The target is a DUF1840 domain-containing protein from Gammaproteobacteria.

Target sequence: MVTFKTNSHRNIDMFTGDAHAMLKLMGLSTTVPSALRAEDVPAALERLQQAIENIQTPPQTMEPDEAEEEGDEADKPIALKTRAEPLIGLLATAARANEHVIWE

Starting nanobody (VHH), numbered sequentially along the chain: QVQLVESGGGLVQPGGSLRLSCAASGFTISNLNVNWYRQVPGQGLEWVTSIRPNGEVKYADSVKGRFTVSRDNPKSTVSLQMNSLKPEDTGVYYCMAWGDSENTEFHWGQGTQVTVSS

The two are predicted to dock like this:
Amino acid sequence: MVTFKTNSHRNIDMFTGDAHAMLKLMGLSTTVPSALRAEDVPAALERLQQAIENIQTPPQTMEPDEAEEEGDEADKPIALKTRAEPLIGLLATAARANEHVIWE
Amino acid sequence: QVQLVESGGGLVQPGGSLRLSCAASGFTISNLNVNWYRQVPGQGLEWVTSIRPNGEVKYADSVKGRFTVSRDNPKSTVSLQMNSLKPEDTGVYYCMAWGDSENTEFHWGQGTQVTVSS
């Protein structure tokens, strides 16, 4: 379990696998614990949002390659967006408030 | 005014030592956890060490055996002794104080630069 925290938002708890996936999508290390400076939060948020949007775009091919490779429900693109929404809310709040974010 | 201030950074050769200090002004840190982080350009902050109010300490694997964190509650300070420094220890070091309560507020310092280079 990884917990994301900032001053102006409630804590967001995630399973470690989900947290690592979100960190990778933001272009960050999966090392836990870690932190993100207030000035870096907007760029990390943008990277996460862009990555989620790209995953939701259906593949252009007729073959369901990504769906087969991601075979379980936890890795489906729709499930990933739903799991990301609480963290997106925390990051958006921190960006607006110019606050650091930590996770442990 | 409430503030947390780091000091003791500087330029040192590989194998050298530095002692960082984190001083609280306008509040006490005796019942707060204190974390040290460091930043390498282009990345998020890397956790270095934590010290709890009860004196329990934890270290990142990369610094174990070389760094020692301690607290001096009467002076509202926490110190980070850094020995056997390596170039990869270079970065801006931040201290952060926080409590275990649901309503904790995070107090961040402004950072002190540590540069390990020949």

All structures and changes in binding described here come from computation, not from measurement.

The first candidate carries E102D, shortening an acidic side chain in the binder's CDR3 that has no steady contact with the target. The result is a predicted loss. The complex cannot be modelled with confidence, so the cause is unclear, and the starting design remains the current lead.

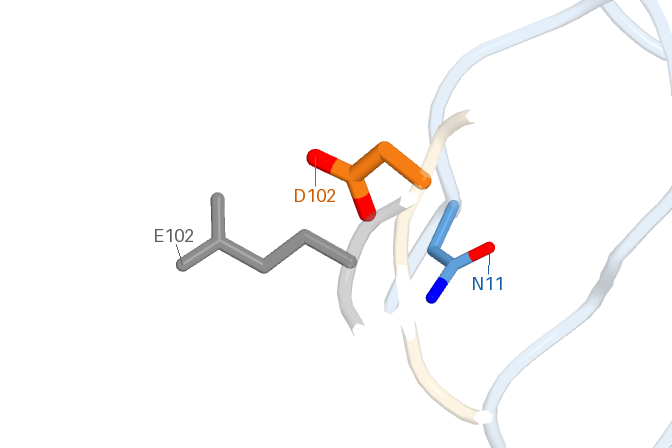
E102D near target N11, with the old side chain in gray, the new one in orange and the target in blue. Here and below, any dashes link polar atoms that lie close in one sampled model; only those that persist from model to model count as bonds in the text.

P53S replaces a CDR2 proline that makes no lasting contact with the target. The mutation is predicted to be harmless. Serine does not engage the target either, which probably explains the indifference, and the current lead keeps its proline.

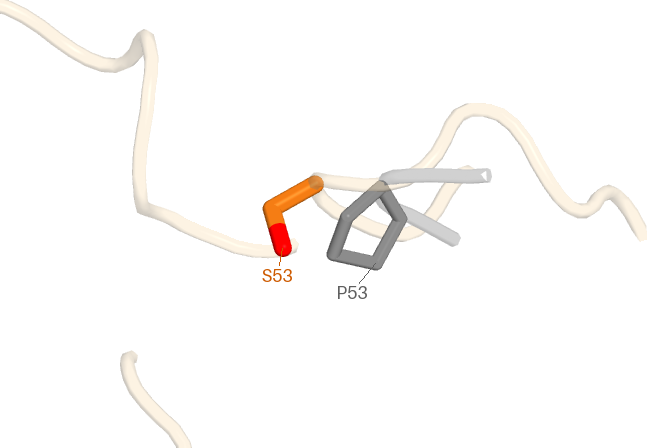
P53S, with no target residue close enough to draw.

F106E puts an acid in place of a CDR3 phenylalanine that rests against target K5, T6, N7 and I102 and hydrogen-bonds through its backbone to N7. Predicted affinity falls, and F106 stays. No reliable pose emerges, but a plausible reading is that this patch needs nonpolar packing, which a carboxylate cannot supply even with target K5 nearby.

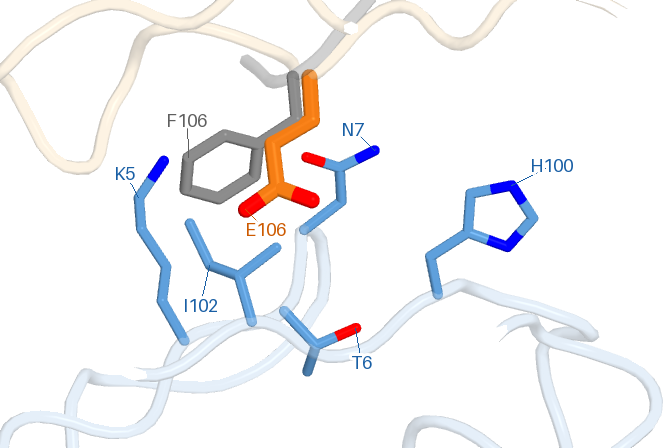
F106E with target K5, T6, N7, H100 and I102.

Next door, E105I swaps a glutamate that only grazes target N7 for a branched hydrophobic residue. Predicted binding is essentially unchanged. Isoleucine meets N7 just as lightly, suggesting that this side chain contributes little, and the mutation is not kept.

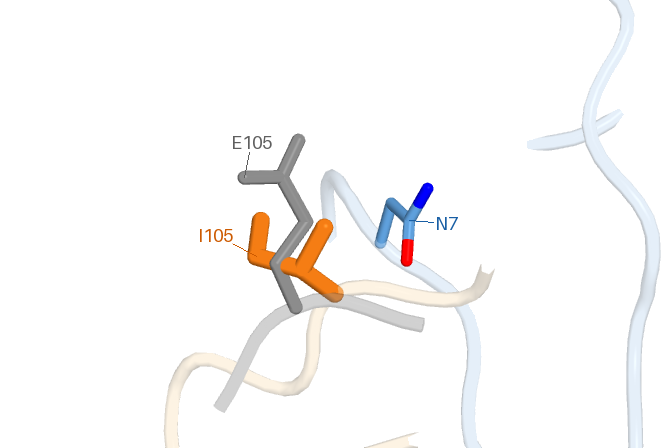
E105I beside target N7.

F106M exchanges the ring lying against target K5, T6, N7 and I102 for a flexible, sulfur-containing chain. It brings a large predicted gain and becomes the current lead. Methionine preserves those contacts and the backbone hydrogen bond to N7, while binder E102 now leans on target N11 and hydrogen-bonds to its backbone. A pliable nonpolar side chain may fit the patch better than a rigid ring, letting the rest of CDR3 settle against the target.

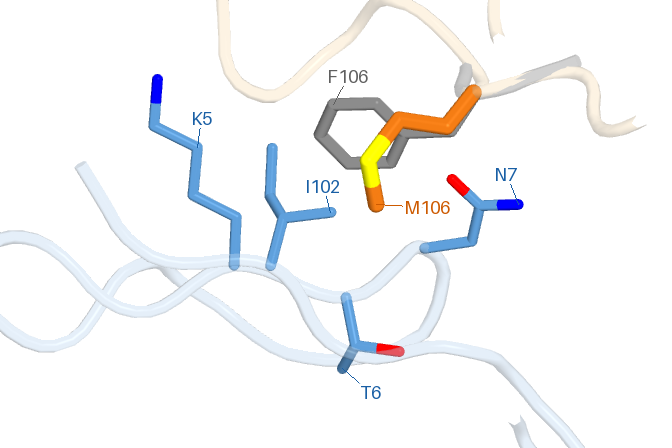
F106M with target K5, T6, N7 and I102.

M106D replaces that methionine, which covers the same patch, with a short acid. This candidate is predicted to bind far more weakly, so M106 stays. Its pose is too uncertain to interpret, though the outcome echoes glutamate: a negative charge seems a poor substitute for nonpolar surface next to target I102.

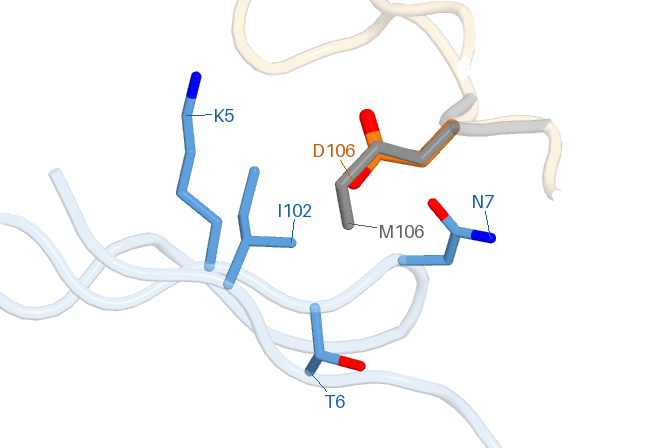
M106D with target K5, T6, N7 and I102.

E105A trims the binder glutamate at the fringe of target N7 to a methyl group. The mutation is predicted to be neutral and is left out. Alanine still brushes N7, and binder W108 picks up contact with target A35 without evident benefit. With glutamate, isoleucine and alanine faring alike, neither charge nor size appears to matter much here.

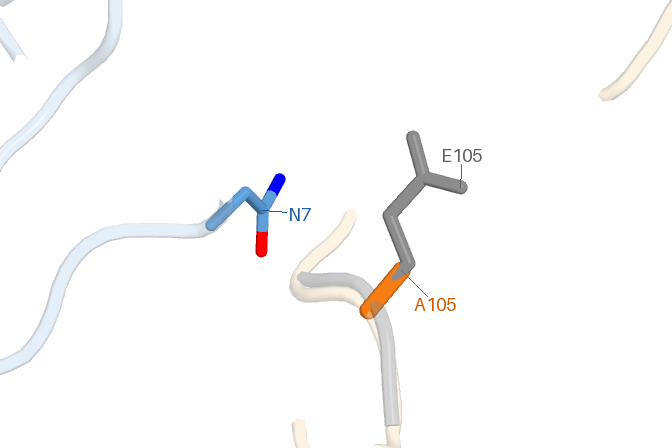
E105A beside target N7.

M96E introduces an acid where a CDR3 methionine sits against target I102. Predicted affinity falls sharply, and the current lead is unchanged. Glutamate hardly reaches I102, binder E102 loses its hydrogen bond to target N11, and binder M106 slips off target K5, although binder W108 gains contact with target A35. Placing a charge beside a hydrophobic strand residue probably costs both packing and hydration, and may unsettle the loop.

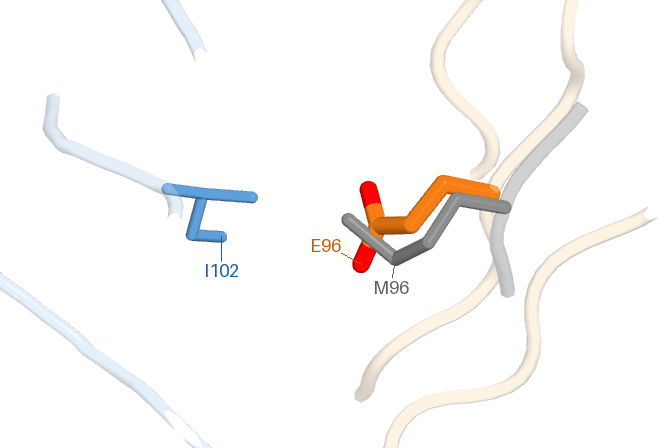
M96E beside target I102.

D100G removes the side chain of a CDR3 aspartate that is only marginally in contact with target K5. The mutation is predicted to be very harmful and is dropped. Glycine has no steady target contact, and binder E102 loses both its packing and its hydrogen bond at target N11. The aspartate may help hold the loop's shape or offer a favorable charge near K5, whereas glycine adds flexibility.

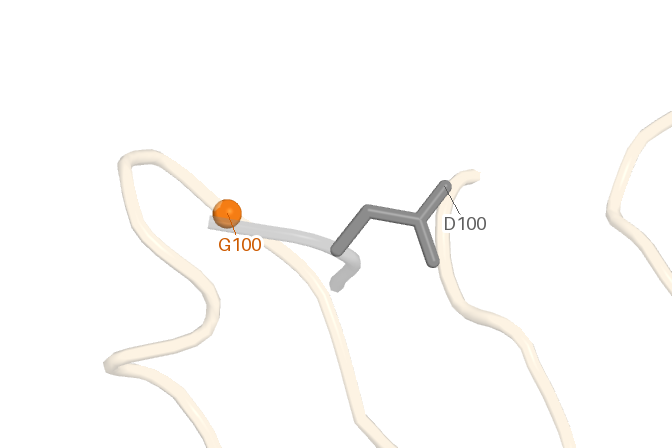
D100G, with the old binder overlaid on the new pose and no target residue close enough to draw.

T104L puts a larger, nonpolar residue in place of a CDR3 threonine that just skims target N7. A large predicted loss follows, and threonine stays. Leucine touches N7 no more firmly. Binder W108 gains contact with target A35, but binder E102 leaves target N11 and binder M106 leaves target K5. The damage therefore looks indirect, perhaps through a change in loop shape.

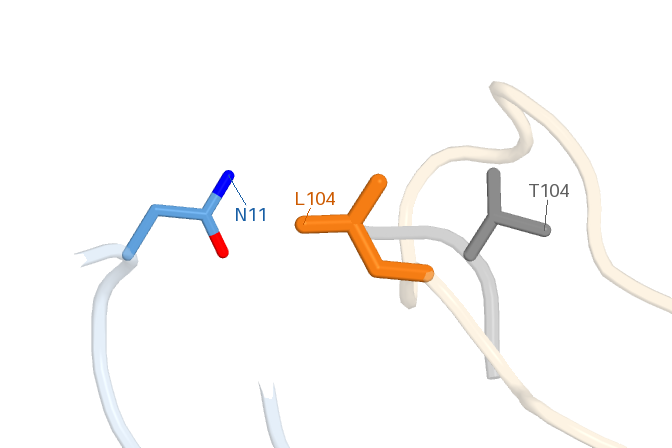
T104L near target N11.

T104F tries an aromatic ring in place of the same threonine at the edge of target N7. It is predicted to weaken binding and is also set aside. Phenylalanine only grazes N7, and the E102 and M106 contacts that leucine disrupts are lost again. Threonine's small size, branching or hydroxyl may support the loop, though the contacts do not explain why the bigger ring costs less than leucine.

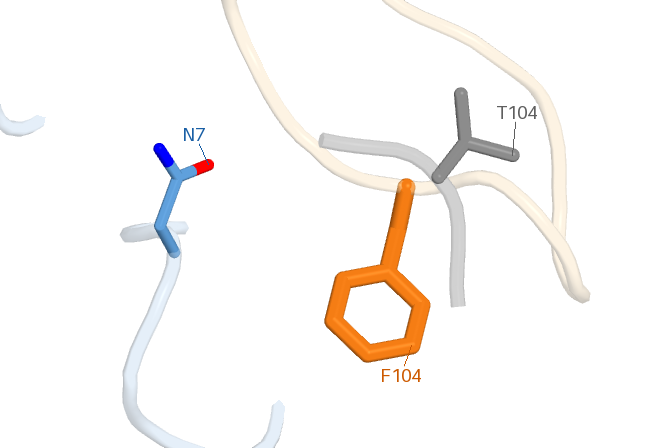
T104F beside target N7.

M106N substitutes a short, neutral amide for the methionine spanning target K5, T6, N7 and I102. Predicted affinity falls steeply, so the current lead keeps M106. Asparagine retains the backbone hydrogen bond to N7 but gives up the packing, and a new contact between binder W108 and target A35 does not compensate. Since an uncharged polar residue fares poorly too, this position seems to need nonpolar bulk, beyond simply avoiding an acid.

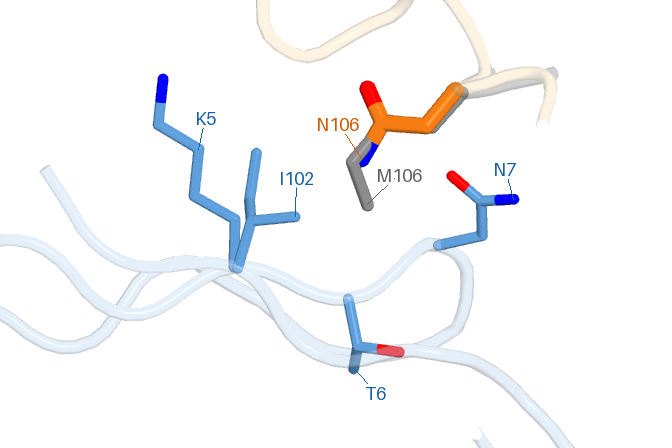
M106N with target K5, T6, N7 and I102.

M96R places a long, positively charged side chain where methionine meets target I102. The candidate is predicted to bind much more weakly and is not carried forward. Its model is too uncertain to read contacts from. Together with M96E, it suggests that neither sign of charge suits this spot.

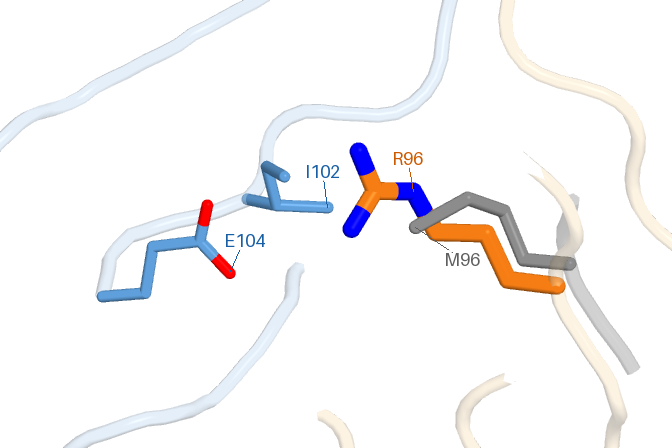
M96R with target I102 and E104.

W98R replaces a CDR3 tryptophan that lies across target K5, I102 and E104. It is predicted to strengthen binding greatly, and the design carrying both F106M and W98R becomes the current lead. Arginine forms a salt bridge with target E104, which probably drives the gain despite the like charge of target K5 close by. Binder M96 loosens its contact with target I102, and binder E102 lets go of target N11, so the N11 interaction is evidently not required for a favorable prediction.

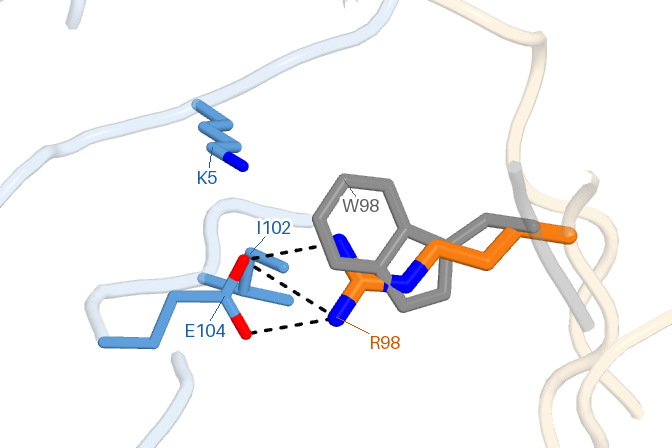
W98R with target K5, I102 and E104.

M96L exchanges the methionine, now only lightly touching target I102, for a branched residue of similar size. The outcome is a large predicted loss, and M96 stays. Leucine actually makes fuller contact with I102, so the contacts do not account for the result. Methionine's unbranched shape may matter for how the base of CDR3 fits together.

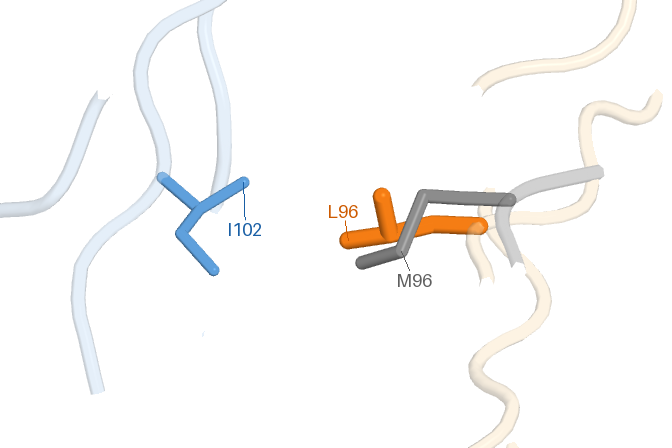
M96L beside target I102.

M96F installs a rigid ring in place of that same methionine at the margin of target I102. Predicted affinity falls a long way, and the current lead stands. No dependable pose is obtained. With charged, branched and aromatic replacements all predicted to be harmful, the position appears to need methionine's slim, flexible shape as well as its nonpolar character.

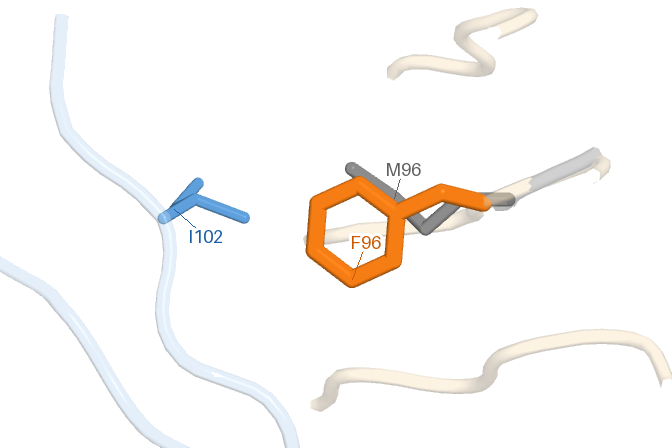
M96F beside target I102.

The best design overall carries W98R and F106M. It is predicted to bind far more tightly than the starting nanobody, and its interface is modelled with confidence.

Final sequence: QVQLVESGGGLVQPGGSLRLSCAASGFTISNLNVNWYRQVPGQGLEWVTSIRPNGEVKYADSVKGRFTVSRDNPKSTVSLQMNSLKPEDTGVYYCMARGDSENTEMHWGQGTQVTVSS

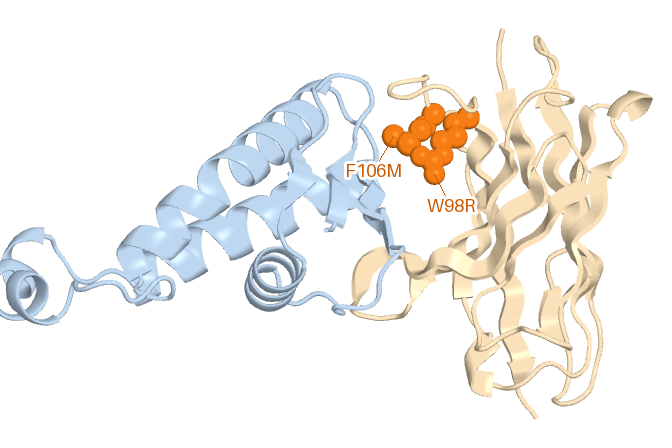
The final complex, with the target in pale blue, the binder in pale orange and the mutated side chains as orange spheres.

The predictions favor a binder that meets this target with both its framework and CDR3. In the framework, L45 pairs its backbone with the target strand at S34 and A35, Y37 rests on the same strand, and W47 covers target P33. Binder Q39 and Y94 hydrogen-bond to target R37, while binder W108 lies against target H100 and I102. None of these positions is mutated here, so the case for keeping them rests on their modelled contacts alone.

In CDR3, the predictions favor a flexible nonpolar side chain at 106, with methionine covering target K5, T6 and I102 and its backbone bonded to N7. At 98 they favor arginine, paired with target E104. They also favor keeping binder M96, D100 and T104, whose importance exceeds their light contact with the target, and, less certainly, E102. Binder positions 53 and 105 tolerate the substitutions tried without a predicted gain. The changes to avoid are acidic or short polar residues at 106, charged, branched or aromatic residues at 96, glycine at 100 and bulky hydrophobic residues at 104.